A binding site that mixes exposed hydrophobic side chains with carboxylates poses an awkward chemical problem: the binder has to cover the greasy parts without stranding the charges beside them. The tail completion protein offered such a surface, made of strands, loops and a bit of helix, and the binder here was a nanobody. Every structure and effect described below was predicted by computer and judged at the interface, with nothing measured.

Target sequence: MTLNQIISTIQSASESHKQVNKFIVGELDFTEENLKYYPLIWLVPNGFNFDTEGKKVTYNFMLMVLDRHFESQTNMIEVLSDTALILQDIITLCKRNTYQDDVFFSVNGNAEAIMDNKADILAGYGVEINVEVPYSESYCDIPL

Starting nanobody: EVQLVESGGGLVQAGGSLRLSCVASGIDISNKLMAWYRQPPGNERDWVATIIGRFITYADSVKGRFTVSRDNAKNTLYLQMNSLEPEDTATYYCWDNSDRIWGQGTLVTVSS

The predicted pose of the binder on its target:
């Protein structure tokens, strides 16, 4: 499974979730006027490591679920509750959709609450995830 | 009153390094969405990097060369710029998403 295929798996899981309005990978400019689709999922590739002896590659990502709250501080707990569930649901879907593929999704550390407590603000959860896949040793796939 | 003050800009040769500072007052920048932008001469402002919580993201053009950090005790956001190229010449701005404010900018000039 390639990096592109891993990203597509996470994208498909995210976009199948009825509460998710947007999936974004890589760069996101929060000052852009047309950034209006919430809740959004923001996936950021964050390098990889590999173990040739253990024959595995681990791709690292930052995964964020962000929503907008419009009114008072009282809506923030509801936004945090909803985005926490969306984050958990996406991980569950990724695991379910790849359980036959020798692909292992894991969470690295705690999901961190994101609370930007001013008008026109973002709130949600972010977490580091790792995706472990088999390290291919096939010479036939090498473009020589 | 919320203010962001950038500093640390200057003239540097290609391959050199600079560290920019953004000192905030009137707000506590801990756990806030903060960002660095740059405006090359005669061009529009470009995104450089964002910090939100513990998560830091970079534009592809600077990834591996630039590092953002935040010192909550000093209420200061940093941009460490390494392996500078002439294309990095710009005025660099700090952005506070919550208040939708910019600093005044600090000019970085990278000579060949």
């Amino acid at each position: 499974m390639t990096l592109n295929q891993i990203i597509s798996t996470i994208q498909s899981a995210s976009e199948s979730h009825k509460q998710v309005n947007k999936f974004i990978v890589g760069e996101l400019d929060f000052t852009e006027e047309n950034l209006k689709y919430y809740p959004l999922i923001w996936l950021v590739p964050n390098g990889f490591n590999f173990d040739t002896e253990g024959k595995k590659v681990t791709y690292n990502f930052m995964l964020m679920v962000l929503d907008r709250h419009f009114e008072s501080q009282t809506n923030m707990i509801e936004v945090l509750s909803d985005t926490a569930l969306i984050l958990q649901d996406i991980i569950t879907l990724c695991k379910r959709n790849t359980y036959q593929d020798d692909v292992f999704f894991s969470v690295n550390g705690n999901a961190e609450a994101i609370m930007d407590n001013k008008a026109d603000i973002l709130a949600g959860y972010g977490v580091e995830i790792n995706v472990e896949v088999p390290y291919s040793e096939s010479y036939c796939d090498i473009p020589l | 009153e919320v203010q962001l003050v950038e500093s640390g800009g200057g003239l540097v040769q290609a391959g050199g390094s600079l560290r920019l500072s953004c000192v905030a007052s009137g707000i506590d920048i801990s756990n806030k969405l903060m960002a660095w932008y740059r405006q090359p001469p005669g061009n529009e402002r470009d995104w450089v990097a964002t910090i939100i919580g513990r998560f830091i993201t970079y534009a592809d053009s600077v990834k591996g060369r630039f590092t953002v950090s935040r010192d909550n005790a000093k209420n200061t956001l940093y941009l460490q710029m390494n392996s500078l190229e002439p294309e990095d010449t710009a005025t660099y701005y700090c952005w506070d998403n919550s208040d939708r404010i910019w600093g005044q900018g600090t000019l970085v000039t990278v000579s060949s």

Numbering is sequential along each chain, not an antibody scheme. Mutations were always in the binder, and each step was compared with the reference, meaning the best design up to then.

Step 1, Ala59 to Tyr with Ser98 to Gln, left the predicted hold on the target much looser. Ala59 had only grazed target Glu27, while Ser98 in CDR3 had hydrogen-bonded to target Asp116 and rested against Lys118. Both replacements were larger, but the mutant could not be placed reliably, so the cause stayed open.

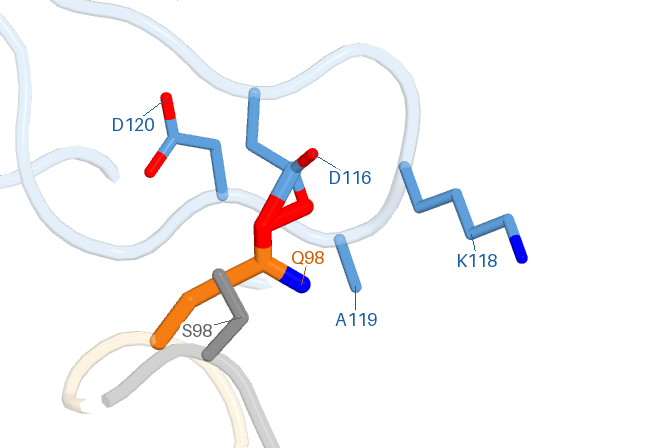
Ser98 to Gln near target Asp116 and Lys118, with the old side chain in gray, the new one in orange and target residues in blue. Throughout, dashed lines are the polar contacts of just the one model drawn; some don't hold up in repeat predictions, and the text doesn't count them.

In step 2, Phe55 to Leu with Thr57 to Asn was predicted to be detrimental to binding. In CDR2, Phe55 had lain on target Met62, Met64, Gly126 and Val127, and Thr57 on target Trp42 and Val44. Less nonpolar surface plausibly suited these strands poorly, though no dependable complex emerged to show it.

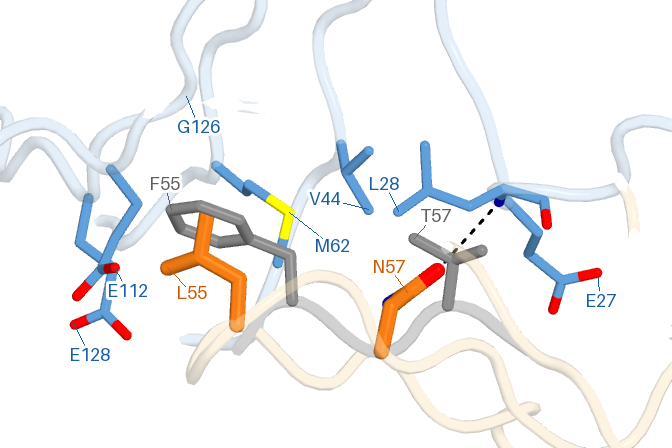
Phe55 to Leu and Thr57 to Asn, with target Val44, Met62 and Gly126.

Step 3, Leu33 to Phe with Tyr58 to Arg, was flagged as a possible large loss of predicted affinity. Leu33 in CDR1 had packed against target Phe30 and Leu122, and Tyr58 had just brushed target Glu27. The mutant's position was too uncertain to blame either the added bulk or the added charge.

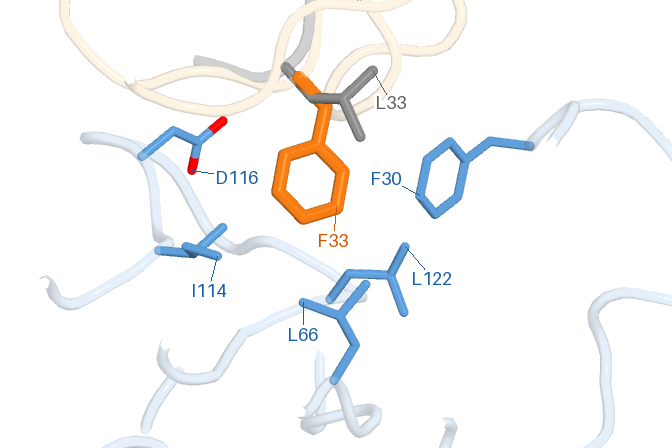
Leu33 to Phe beside target Phe30 and Leu122.

When Ile56 to Leu and Ala59 to Phe were introduced in step 4, modelled binding weakened. Position 56 stayed at the fringe of target Met62, and Phe59 now leaned on target Glu27. A phenyl ring offers little to a carboxylate, but the contacts gave no clear explanation. The starting design remained the reference.

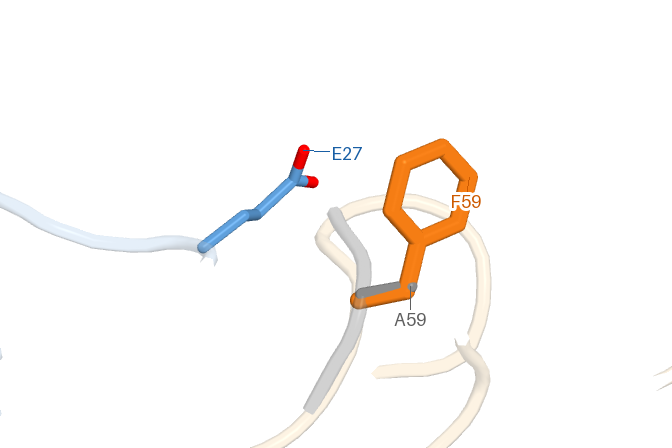
Ala59 to Phe next to target Glu27.

Step 5, Asn31 to Arg with Arg100 to Gln, gave a likely better binder by prediction, and it became the reference. Position 31 in CDR1 went from skimming target Glu112 and Met115 to skimming Ala113 and Met115. Position 100 in CDR3 gave up its salt bridge to target Asp120. These contacts did not account for the gain, though they suggested the bridge was dispensable.

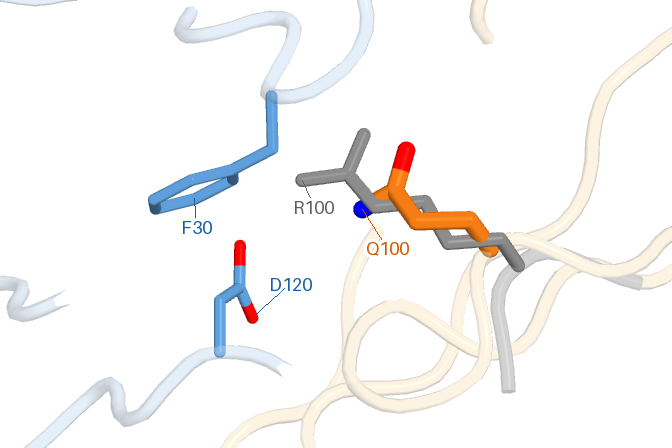
Arg100 to Gln, with target Asp120 and Phe30.

In step 6, Ile52 to Leu with Arg54 to Tyr severely hindered predicted binding. Ile52 in CDR2 had packed on target Leu66 and Ile114. Arg54 had hydrogen-bonded to the backbone of target Asn110 and held Glu112 through packing, a salt bridge and a backbone hydrogen bond. Tyrosine cannot replace that charge, a plausible cost, but no trustworthy pose was obtained.

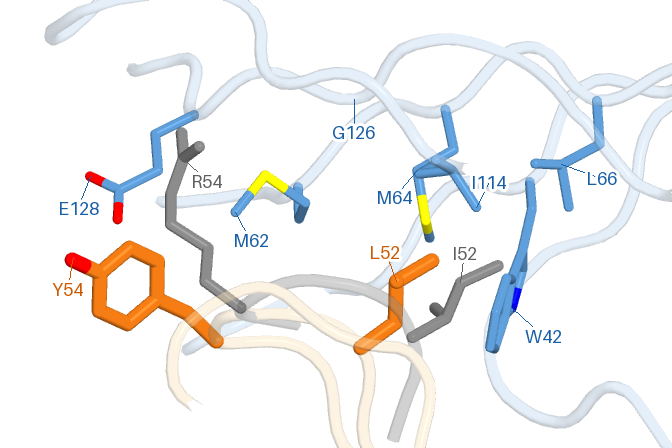
Ile52 to Leu and Arg54 to Tyr, with target Leu66, Ile114 and Glu128.

Step 7, Thr50 to Gln alone, made the computed grip far looser. Like the threonine, Gln50 in CDR2 packed on target Trp42, and it added a hydrogen bond to the backbone of target Leu28. However, binder Asn97 lost a hydrogen bond to target Arg68. The longer polar side chain may have disturbed the fit by more than its new bond repaid.

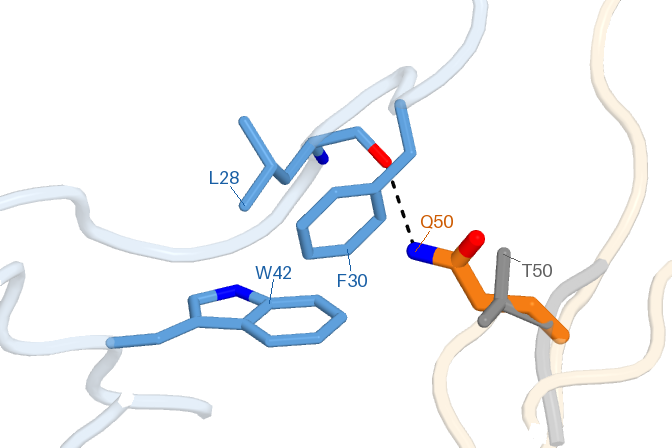
Thr50 to Gln among target Leu28, Phe30 and Trp42.

Applied in step 8, Asn97 to Tyr was predicted to be about neutral and was not kept. This CDR3 position traded hydrogen bonds to target Arg68 and Asp116 for ring packing on target Phe30 and Leu122. The polar loss and nonpolar gain apparently cancelled.

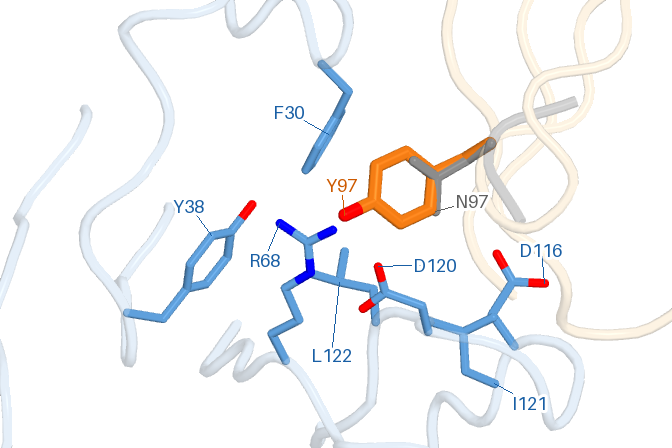
Asn97 to Tyr, with target Phe30, Arg68, Asp116 and Leu122.

Step 9, Thr57 to Val, raised a flag for a possible gain in computed affinity, and the mutant became the reference. Valine has nearly threonine's shape, with a methyl in place of the hydroxyl, and it packed on the same target Trp42 and Val44. Those nonpolar partners probably preferred the methyl. Elsewhere, binder Thr50 gained packing on target Phe30, while binder Asp99 stopped packing on target Lys118.

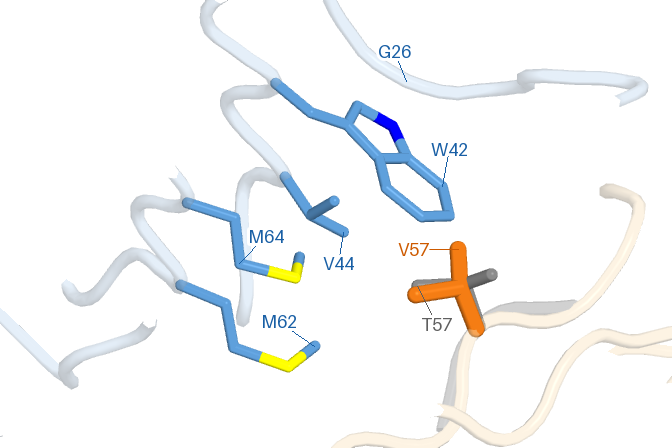
Thr57 to Val against target Trp42 and Val44.

With Arg31 to Tyr and Thr50 to Ser introduced in step 10, predicted binding was greatly weakened. Arg31 had no steady partner in this reference, and Tyr31 scarcely reached target Met115. Ser50, lacking threonine's methyl, lost the packing on target Phe30, and binder Asn97 again let go of target Arg68. Together with step 7, this hinted at a narrow size preference at position 50.

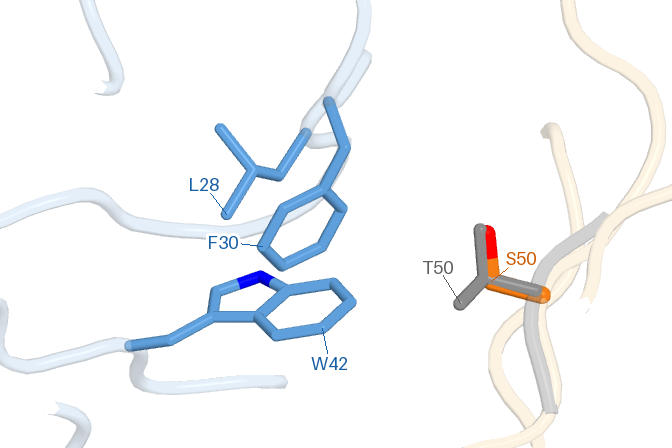
Thr50 to Ser near target Phe30 and Trp42.

Step 11, Ile52 to Tyr with Ser98 to Val, was expected to give a much poorer binder. Tyr52 kept target Ile114 but exchanged Leu66 for Met64. Val98 sat against target Asp116 with no hydroxyl to bond to it. Binder Arg54 gained a salt bridge to target Glu128, but Asn97 lost its bond to target Arg68. Either the displaced packing or the covered carboxylate could have been costly.

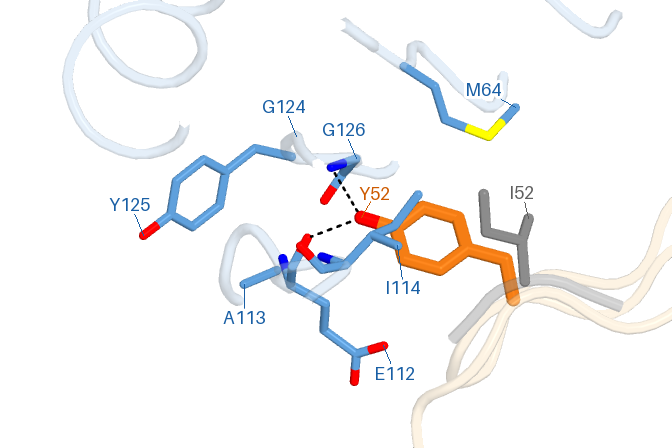
Ile52 to Tyr beside target Met64 and Ile114.

In step 12, Val57 to Gly with Asp99 to Asn badly hindered modelled binding. Glycine left target Trp42 and Val44 without their partner, and neutral Asn99 lost a salt bridge to target Lys118. Binder Trp47 and Thr50 found contacts with target Leu28, and binder Lys63 with target Glu27, but framework Tyr37 came off target Asp29 and Thr31. The rearrangement apparently did not make up for the losses.

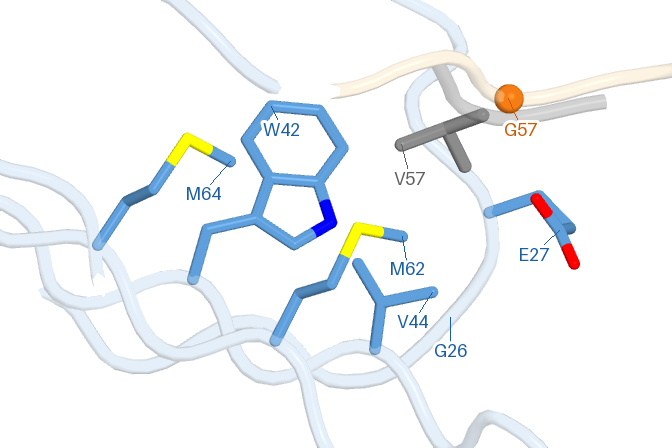
Val57 to Gly, with target Glu27, Trp42 and Val44.

Step 13, Asn97 to Tyr with Gln100 to Asp, tightened the predicted hold and became the reference. Tyr97 gave up asparagine's bond to target Asp116, but packed on target Phe30, Glu33 and Leu122 and hydrogen-bonded to Glu33 and Arg68. Asp100 had no steady contact, whereas Gln100 had by then been bonding to target Asp120. Unlike in step 8, the tyrosine used both ring and hydroxyl. Since positions 57 and 100 both differed from that step, no single mutation could take the credit.

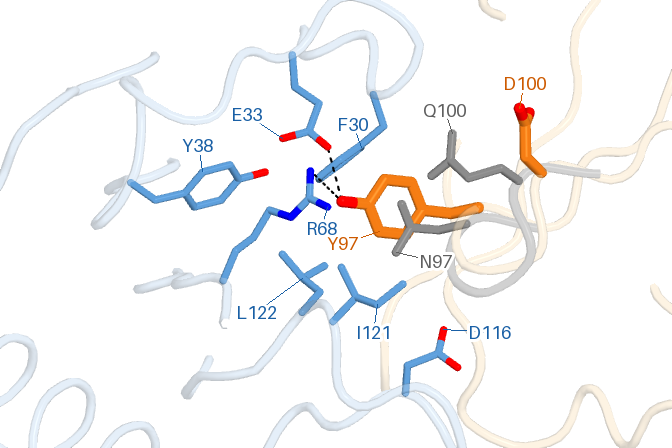
Asn97 to Tyr and Gln100 to Asp, with target Phe30, Glu33, Arg68 and Leu122.

Applied alone in step 14, Phe55 to Ser was predicted to be highly detrimental. The ring's packing on target Met62, Met64, Gly126 and Val127 shrank to a faint touch on Met62. The pose shifted, breaking hydrogen bonds from binder Arg54 to target Asn110 and Glu112, and from binder Tyr97 to target Glu33. The ring seemed to anchor much more than its own patch, as a flat side chain can by lying close over a glycine.

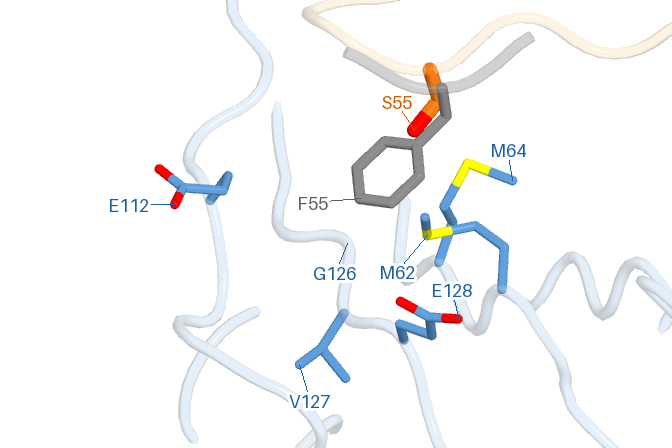
Phe55 to Ser over target Met62, Met64, Gly126 and Val127.

Step 15, Leu33 to Ile with Ile52 to Trp, was flagged for a possible steep drop in predicted affinity. Position 33 moved from target Phe30 to Leu122. Trp52 kept target Leu66 and Ile114 and added Met64, yet binder Tyr97 lost target Glu33. The extra bulk or the altered branching may have nudged the loops out of place.

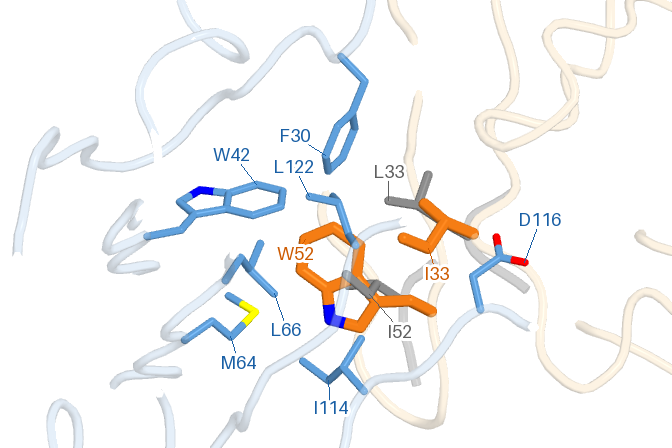
Ile52 to Trp and Leu33 to Ile, with target Phe30, Met64, Leu66, Ile114 and Leu122.

When Phe55 to Leu and Ser98 to His went into the reference in step 16, computed binding fell sharply. The pair replaced the ring on the target's methionine patch and the hydroxyl bonded to target Asp116. As in step 2, a design carrying Leu55 had no reliable pose, though leucine was never tested alone.

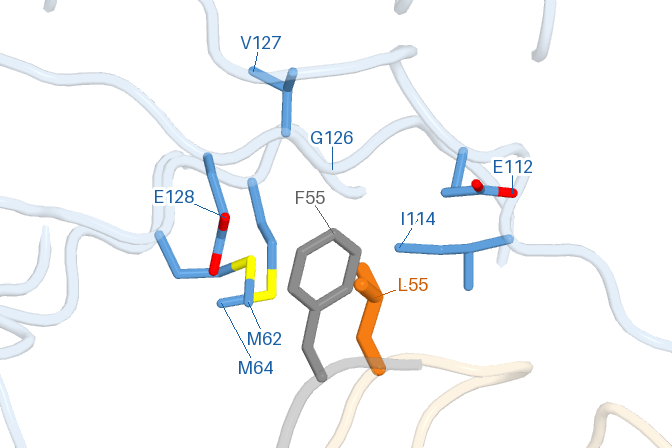
Phe55 to Leu near target Met62, Met64 and Gly126.

Step 17, Lys32 to Arg with Ile52 to Ser, gave a likely far poorer binder in the model. Arg32 in CDR1 preserved the salt bridge to target Asp116 and added packing there. Ser52 lost target Leu66 and hardly reached Ile114, and binder Tyr97 slipped off target Glu33. The lost hydrophobic packing looked the likelier cause.

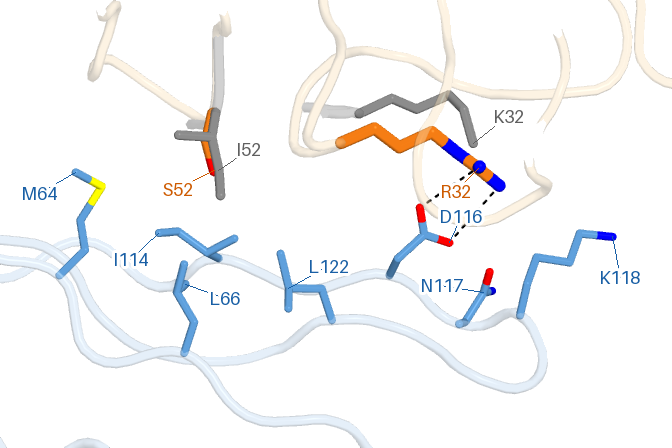
Lys32 to Arg and Ile52 to Ser, with target Leu66, Ile114 and Asp116.

In step 18, Lys32 to Arg with Tyr97 to Gly strongly hindered predicted binding. This time Arg32 made no salt bridge and merely skirted target Asp116, Asn117 and Lys118. Gly97 kept none of tyrosine's packing or hydrogen bonds, so both sites may have contributed.

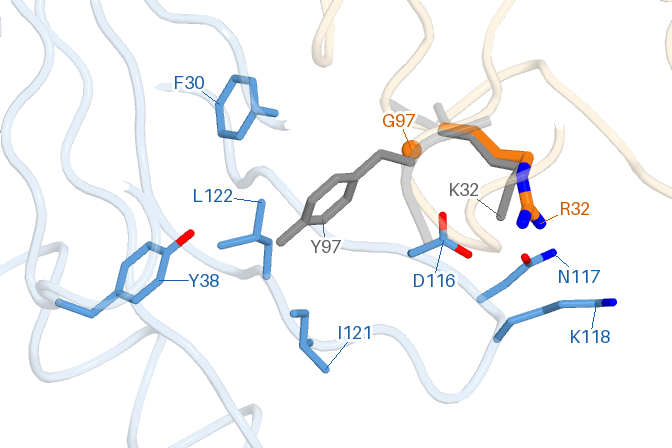
Tyr97 to Gly and Lys32 to Arg, with target Phe30, Asp116 and Leu122.

The best design overall came from step 13 and carried Asn31 to Arg, Thr57 to Val, Asn97 to Tyr and Arg100 to Asp. It was predicted to bind far better than the start, with a confidently modelled interface in which binder Arg31 formed a salt bridge to target Glu112.

Final nanobody: EVQLVESGGGLVQAGGSLRLSCVASGIDISRKLMAWYRQPPGNERDWVATIIGRFIVYADSVKGRFTVSRDNAKNTLYLQMNSLEPEDTATYYCWDYSDDIWGQGTLVTVSS

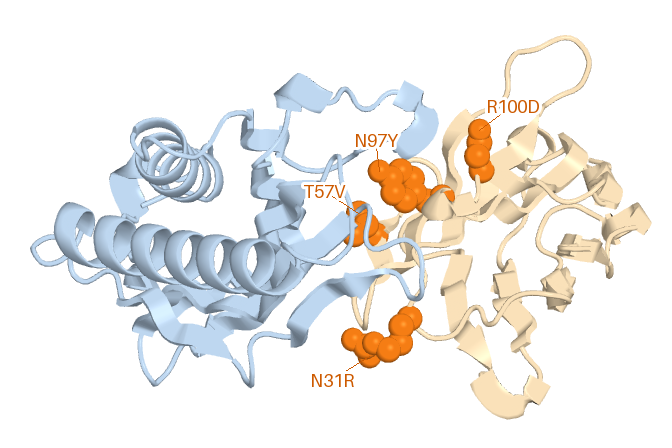
The final complex, with the target in pale blue, the binder in pale orange and the side chains that differ from the start as orange spheres.

For this target, the predictions favored a closely fitted hydrophobic CDR2: the Phe55 ring over the target's methionines and Gly126, Val57 on target Trp42 and Val44, and compact Thr50 by target Phe30. Ile52 on target Leu66 and Ile114 also looked worth keeping, although its replacements were only tested in pairs. Around that core, the favored design placed binder Arg54 at target Glu112, binder Lys32 and Ser98 at target Asp116, and binder Leu33 on target Phe30. Binder Tyr97 did best when it supplied both packing and hydrogen bonds, and binder Tyr37, Trp47, Trp95 and Trp102 covered the target stretch from Glu27 to Thr31. Position 100 needed no positive charge. The predictions argued against shrinking the hydrophobic anchors, enlarging positions 50 and 52, or removing the partners of target Glu112 and Asp116, and an extra contact was no guarantee of a better fit.